Antibody Fv variants against a bacterial IgGFc-binding protein N-terminal domain-containing protein

The starting design was an antibody Fv that sat across several loops and the neighbouring strands of its target, a bacterial IgGFc-binding protein N-terminal domain-containing protein. All structures and binding effects here were computed, and experiments might show something different. Residues are numbered sequentially along each chain, without an antibody numbering scheme.

Target sequence, possibly a single domain: MDLNSLQMTVRNQTPYIAQYVIKKGDMVIARLPGIAPDAQMLIPTDSTYEVTASAFINGNTYTSAPLAVTGPMGFLAQVVQNPSQGTYEFNVVEIPTSKPNALIFEKTCLSPVVFTISKDGRPVQNVVVNNSFETQELFIDDVYYIYAVINGVTTDVYTTTNPNATITATVEHSDLGPGYFSLVID

Starting design: VH: QITLKESGPTLVKPTQTLTLTCSFSGFSLDTDLVYLGWIRQPPGKALEWLALIKENDGTYHTTSLKTRLTISKDTSKNQVVLTMTNMDPVDTATYYCARGTTTSGSNGQLRFIWGQGTTVTVSS VL: ELVLTQPPSVSAAPGQKVTISCSGSSSNIGEGYFSWYQQLPGTAPKLLIYDNNKRPSGIPDRFSGSKSGTSATLGITGLQTGDEADYYCGTPDETRSLIVFGGGTELTVL

The heavy chain gathered around target Phe133, which lay against heavy-chain Tyr35, Leu52, Lys54, Tyr60 and Thr102. Nearby, target Glu106 formed a salt bridge with heavy-chain Lys54 and hydrogen bonds with heavy-chain Asn56 and Tyr60. In the light chain, CDR-L3 covered target Thr108 to Leu110 and reached Val79, Gln81 and Tyr88, while Ile29 of CDR-L1 rested on target Ile57, Val79 and Tyr88.

1. Light-chain Ser97Phe was scored, and the verdict was a large predicted loss. The serine, in CDR-L3, had sat against target Thr108, and with phenylalanine there the Fv could not be placed reliably. A bulky ring probably did not fit the space the serine had occupied. The starting design remained the running best.

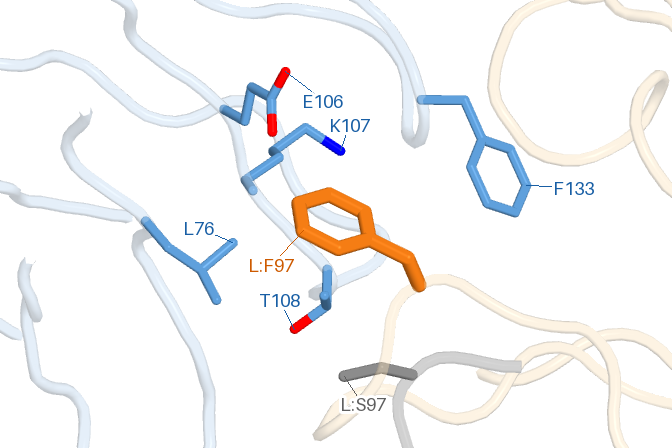
Light-chain Ser97Phe, with the old side chain in gray, the new one in orange, and target Leu76, Glu106, Lys107, Thr108 and Phe133 in blue. Only one of the repeated predictions is pictured each time, with dashes for its possible hydrogen bonds; the text counts only contacts that most of the models share.

2. Heavy-chain Gly105Gln was flagged as a possible no-op for predicted affinity. The backbone of this CDR-H3 glycine had hydrogen-bonded to target Asn131. Glutamine only grazed that residue, but heavy-chain Ser104 picked up a backbone hydrogen bond to it, which may have compensated. Heavy-chain Lys54 and Tyr60 also lost their packing against target Phe133 and Leu76, respectively. The mutation was not kept.

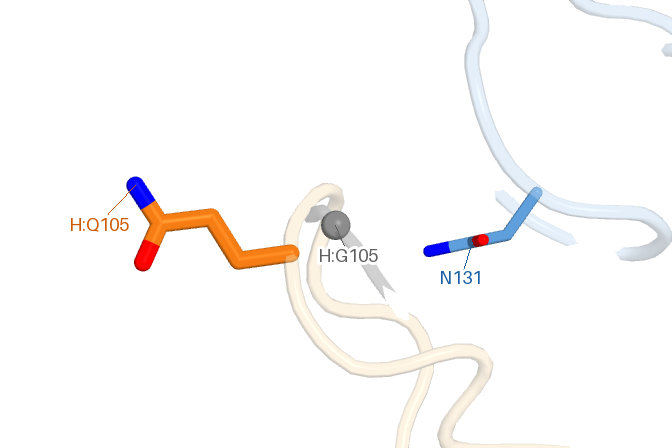
Heavy-chain Gly105Gln beside target Asn131.

3. Carrying heavy-chain Tyr60Leu and light-chain Ser26Ile, the binder was predicted to bind far more weakly than the running best. The CDR-H2 tyrosine had lain against target Leu76, Thr108 and Phe133 and hydrogen-bonded to Glu106, whereas the CDR-L1 serine had only brushed target Tyr88. No dependable pose emerged. Losing the ring and its hydroxyl seemed the likelier cause, although this mutant did not separate the two mutations.

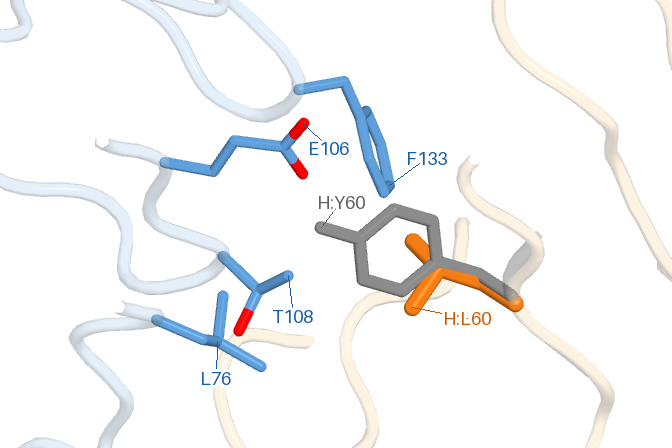
Heavy-chain Tyr60Leu laid onto the earlier design's pose, with target Leu76, Glu106, Thr108 and Phe133.

4. Heavy-chain Thr102His and light-chain Glu94Leu were scored together, and the verdict was a large computed loss. The CDR-H3 threonine had touched target Phe133 and Glu134. The CDR-L3 glutamate had lain along target Val79, Cys109 and Leu110 and hydrogen-bonded to the Leu110 backbone. The mutant's placement was uncertain. A leucine side chain cannot make that bond, and histidine may have crowded the target loop, so either mutation could have been responsible.

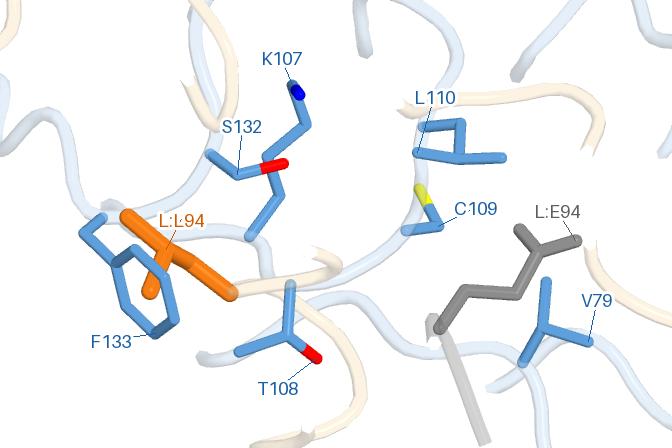
Light-chain Glu94Leu laid onto the earlier design's pose, among target residues including Val79, Cys109 and Leu110.

5. Light-chain Thr95Ser drew a flag for a possible loss of predicted affinity. This CDR-L3 threonine had nestled against target Val79, Gln81 and Tyr88. Serine keeps the hydroxyl but lacks the methyl group, so it may have filled the patch less well, though the modelled complex was too uncertain to confirm this.

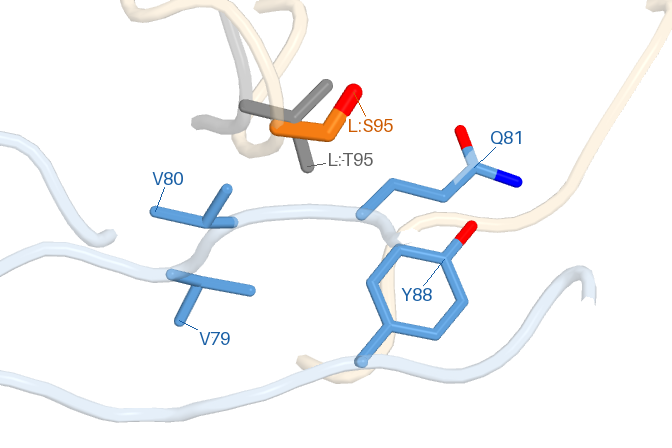
Light-chain Thr95Ser with target Val79, Val80, Gln81 and Tyr88.

6. With heavy-chain Tyr35Asn, the modelled interaction was far weaker than that of the running best. The CDR-H1 tyrosine had formed part of the wall around target Phe133, and the mutant had no trustworthy pose. A short, polar amide was presumably a poor substitute for a broad ring beside that phenylalanine.

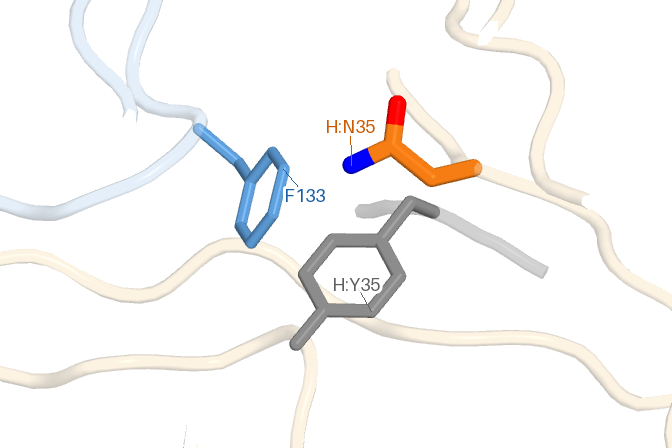
Heavy-chain Tyr35Asn beside target Phe133.

7. Heavy-chain Tyr60Ser was scored as a large predicted loss. The tyrosine had spanned target Leu76, Thr108 and Phe133 while bonding to Glu106, and no reliable contacts could be assigned to its replacement. Serine also has a hydroxyl, but it was probably too short to reach the glutamate or cover the same surface.

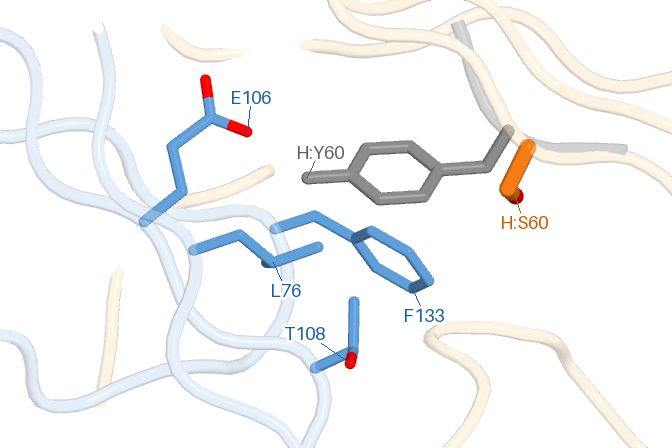
Heavy-chain Tyr60Ser laid onto the earlier design's pose, with target Leu76, Glu106, Thr108 and Phe133.

8. The flag on light-chain Leu98Tyr was for a possible large drop in computed affinity. This CDR-L3 leucine had made only glancing contact with target Phe133, and the mutant could not be positioned with confidence. So light a contact did not explain the size of the loss. The larger ring may have disturbed the loop itself.

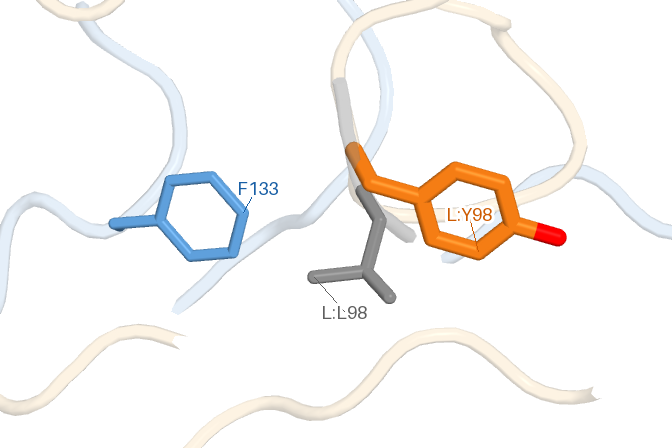
Light-chain Leu98Tyr near target Phe133.

9. Carrying heavy-chain Tyr60Ile, the binder was expected to hold the target far more weakly than the running best did. Its pose was unresolved. Isoleucine is hydrophobic, but offers neither a flat ring for target Thr108 and Phe133 nor a hydroxyl for target Glu106. Together with the serine and leucine mutants, this suggested that the site depended on tyrosine's shape, its hydrogen bond, or both.

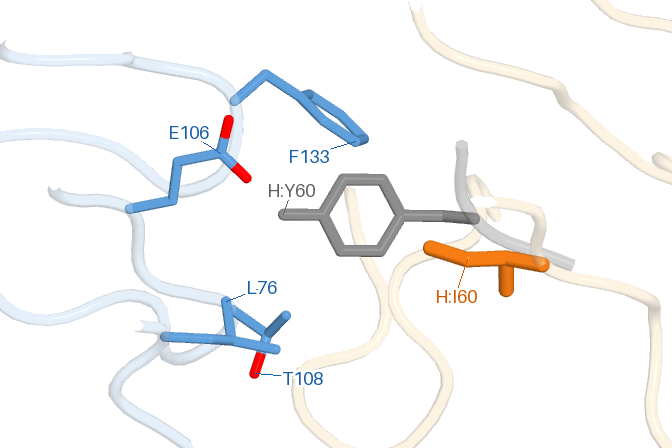
Heavy-chain Tyr60Ile with target Leu76, Glu106, Thr108 and Phe133.

10. Light-chain Glu31Asp was scored, and the verdict was a predicted loss. The CDR-L1 glutamate had only skimmed target Leu110, and the mutant gave no settled pose. Aspartate keeps the charge on a shorter side chain, and the contacts did not show why that mattered. The starting design was still the running best.

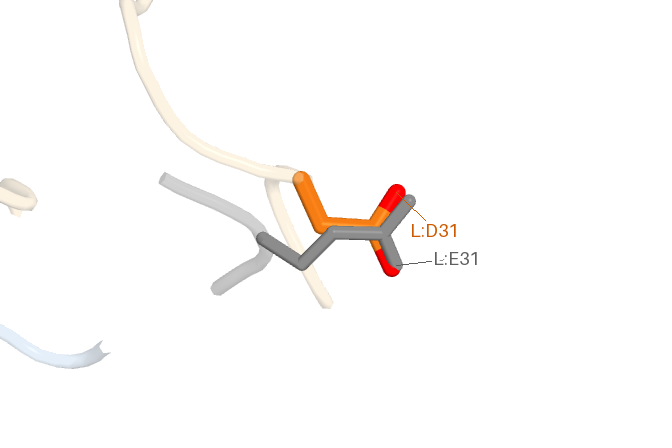
Light-chain Glu31Asp, with no target residue close enough to be drawn.

11. Light-chain Pro92Leu was flagged for a possible large gain in predicted affinity. Proline at this CDR-L3 position had touched only target Leu110, while leucine kept that contact and also reached target Phe133. The longer nonpolar side chain probably filled space between these two hydrophobic residues. Elsewhere, heavy-chain Gln109 came against target Ser132, and heavy-chain Lys54 and Tyr60 lost their packing with target Phe133 and Leu76, respectively. This mutant became the running best.

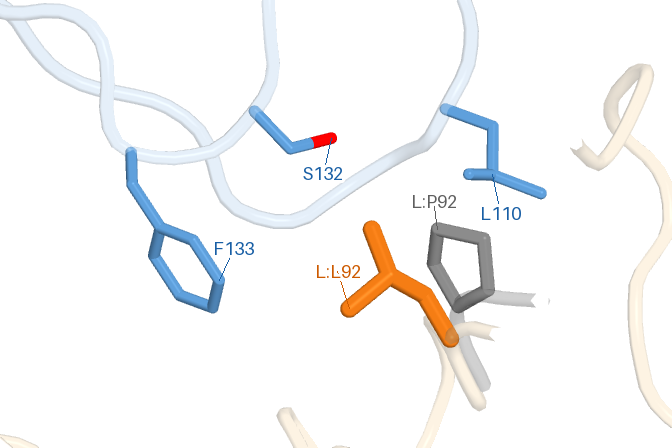
Light-chain Pro92Leu with target Leu110, Ser132 and Phe133.

12. With heavy-chain Asp32His and light-chain Leu92Phe, the binder formed a stronger modelled interaction than the running best. The CDR-H1 aspartate had made no steady target contact, whereas histidine leaned on target Glu134 and hydrogen-bonded to it. The phenylalanine kept leucine's contacts with target Leu110 and Phe133 and added Thr108 and Ser132. Heavy-chain Leu33 also met target Glu134, and heavy-chain Tyr35 bonded to that residue's backbone. Heavy-chain Thr102 traded target Phe133 for Asn131, while heavy-chain Gln109 left target Ser132 and Phe133. Removing a negative charge near a glutamate and filling the hydrophobic site more fully could both have helped, but their shares were not separated. Both mutations were carried forward in the new running best.

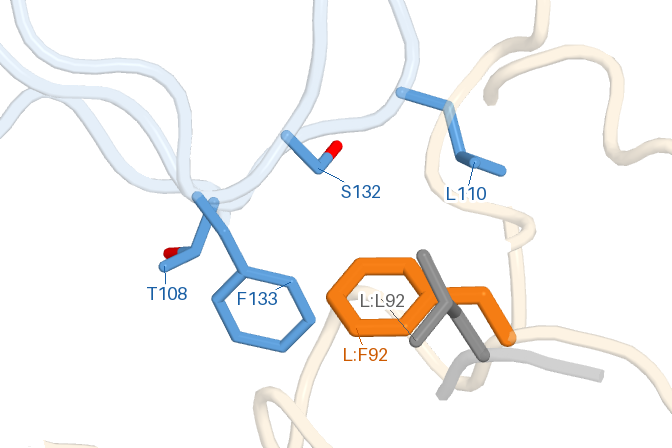
Light-chain Leu92Phe with target Thr108, Leu110, Ser132 and Phe133.

13. The verdict on scoring light-chain Phe92Lys was a large computed loss. Lysine still lay against target Leu110 and Phe133 and now hydrogen-bonded to Ser132, but gave up the ring's packing with Thr108 and Ser132. Light-chain Glu94 also lost contact with target Val79. New hydrogen bonds from heavy-chain Asn107 to target Lys107 and the target Leu110 backbone did not make up the difference. Burying a charge between hydrophobic residues probably cost more than the added bonds returned.

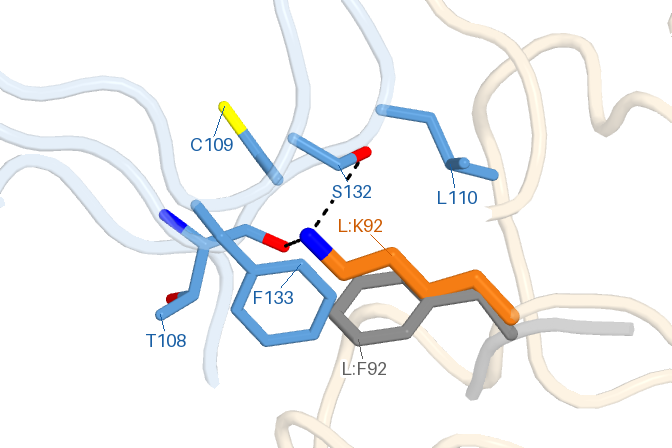
Light-chain Phe92Lys with target Thr108, Cys109, Leu110, Ser132 and Phe133.

14. Light-chain Thr95Asn was flagged as possibly making no difference to predicted affinity. In the running best, the threonine rested on target Gln81 and Tyr88. Asparagine stayed against Tyr88 and exchanged the Gln81 packing for a hydrogen bond to that residue's backbone. This looked like an even trade, perhaps one that the smaller serine had been unable to make. Threonine was retained.

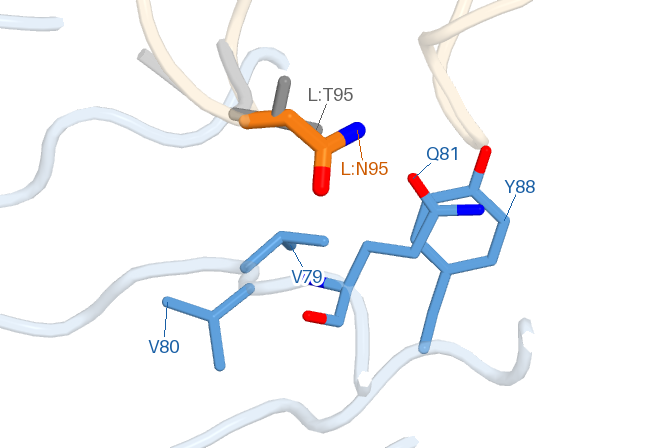
Light-chain Thr95Asn with target Val79, Val80, Gln81 and Tyr88.

15. Carrying light-chain Phe92Tyr, the binder roughly matched the running best in predicted binding. Tyrosine preserved the ring's contacts with target Thr108, Leu110, Ser132 and Phe133 and added a hydrogen bond to the Thr108 backbone. Meanwhile, light-chain Ile29 lost a backbone hydrogen bond to target Asn58. The ring appeared to supply what mattered, with no net benefit from the hydroxyl, and phenylalanine stayed.

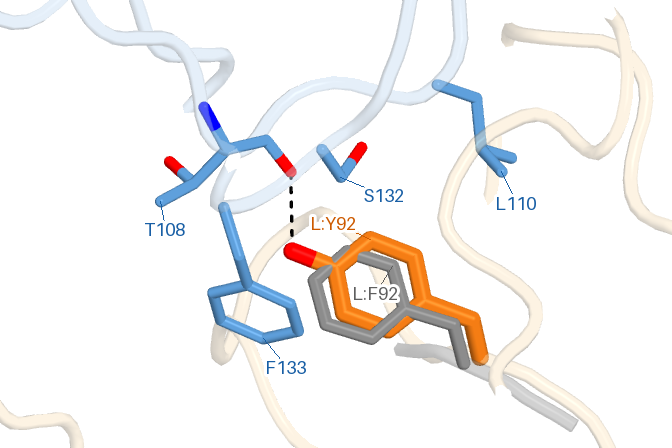
Light-chain Phe92Tyr with target Thr108, Leu110, Ser132 and Phe133.

16. Heavy-chain His32Tyr and light-chain Gly32Val, scored as a pair, gave a predicted loss. Tyrosine kept histidine's packing and hydrogen bond with target Glu134 and added a bond to target Gln136. Valine, like the CDR-L1 glycine before it, hardly reached target Leu110, and the backbone bond from light-chain Ile29 to target Asn58 disappeared. That bond had also been lost in the roughly neutral mutant 15, so the contacts gave no clear explanation. Replacing a flexible glycine may have strained the loop, but neither mutation was tried alone.

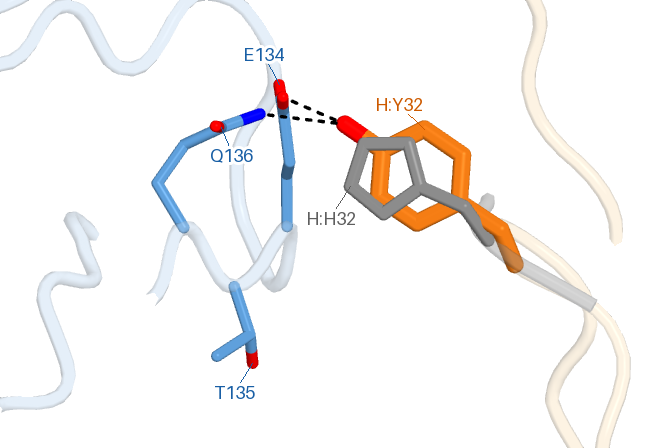
Heavy-chain His32Tyr with target Glu134, Thr135 and Gln136.

17. Heavy-chain Leu33Arg with light-chain Thr95Ile was flagged as possibly neutral for computed affinity. The arginine, in CDR-H1, kept leucine's contact with target Glu134 and added a salt bridge to it. Isoleucine stayed on target Tyr88 and touched Val79 in place of Gln81, while light-chain Glu94 lost its own contact with target Val79. The effects may have been small or may have cancelled, and neither mutation was kept.

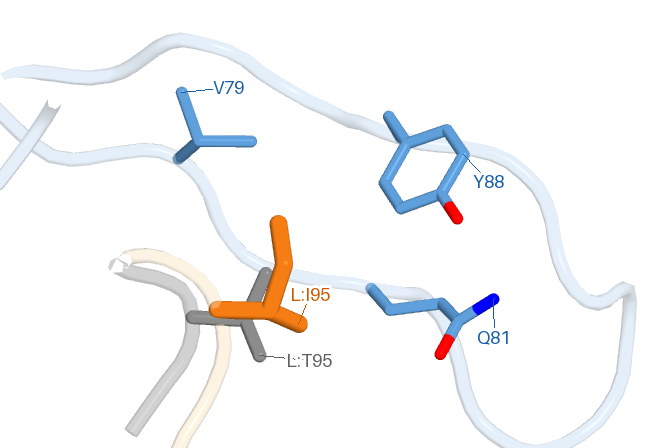
Light-chain Thr95Ile with target Val79, Gln81 and Tyr88.

The best design overall was mutant 12, which differed from the start by heavy-chain Asp32His and light-chain Pro92Phe. It ranked far above the starting design in predicted binding, and its interface was modelled with moderate confidence.

Final design: VH: QITLKESGPTLVKPTQTLTLTCSFSGFSLDTHLVYLGWIRQPPGKALEWLALIKENDGTYHTTSLKTRLTISKDTSKNQVVLTMTNMDPVDTATYYCARGTTTSGSNGQLRFIWGQGTTVTVSS VL: ELVLTQPPSVSAAPGQKVTISCSGSSSNIGEGYFSWYQQLPGTAPKLLIYDNNKRPSGIPDRFSGSKSGTSATLGITGLQTGDEADYYCGTFDETRSLIVFGGGTELTVL

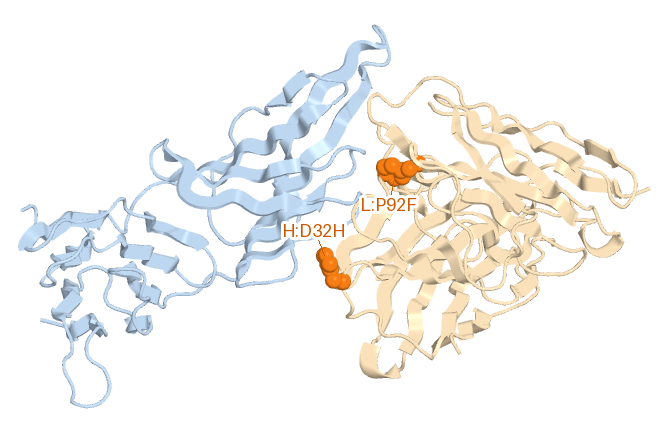
The whole final complex, with the target in pale blue, the binder in pale orange, and the side chains that differ from the start as orange spheres.

Against this target, the predictions favored a binder that enclosed target Phe133 with aromatic and nonpolar side chains. Light-chain position 92 did best with a large, uncharged residue spanning target Leu110 and Phe133: leucine was far better than proline, and the phenylalanine of the best design was matched by tyrosine. Tyrosine was preferred at heavy-chain positions 35 and 60, the latter joining heavy-chain Lys54 and Asn56 in polar contacts with target Glu106. Histidine at heavy-chain position 32 appeared to suit target Glu134, although its contribution was never isolated. Light-chain position 95, beside target Tyr88, was more permissive, accepting threonine, asparagine and, in a double mutant, isoleucine.

The predictions disfavored lysine at light-chain position 92, serine at 95, aromatic rings at 97 or 98 and aspartate at 31, as well as smaller replacements for either heavy-chain tyrosine. Extra hydrogen bonds or a salt bridge did not reliably improve predicted binding. The clearest preference was for close hydrophobic packing between target Leu110 and Phe133, with the surrounding polar contacts preserved.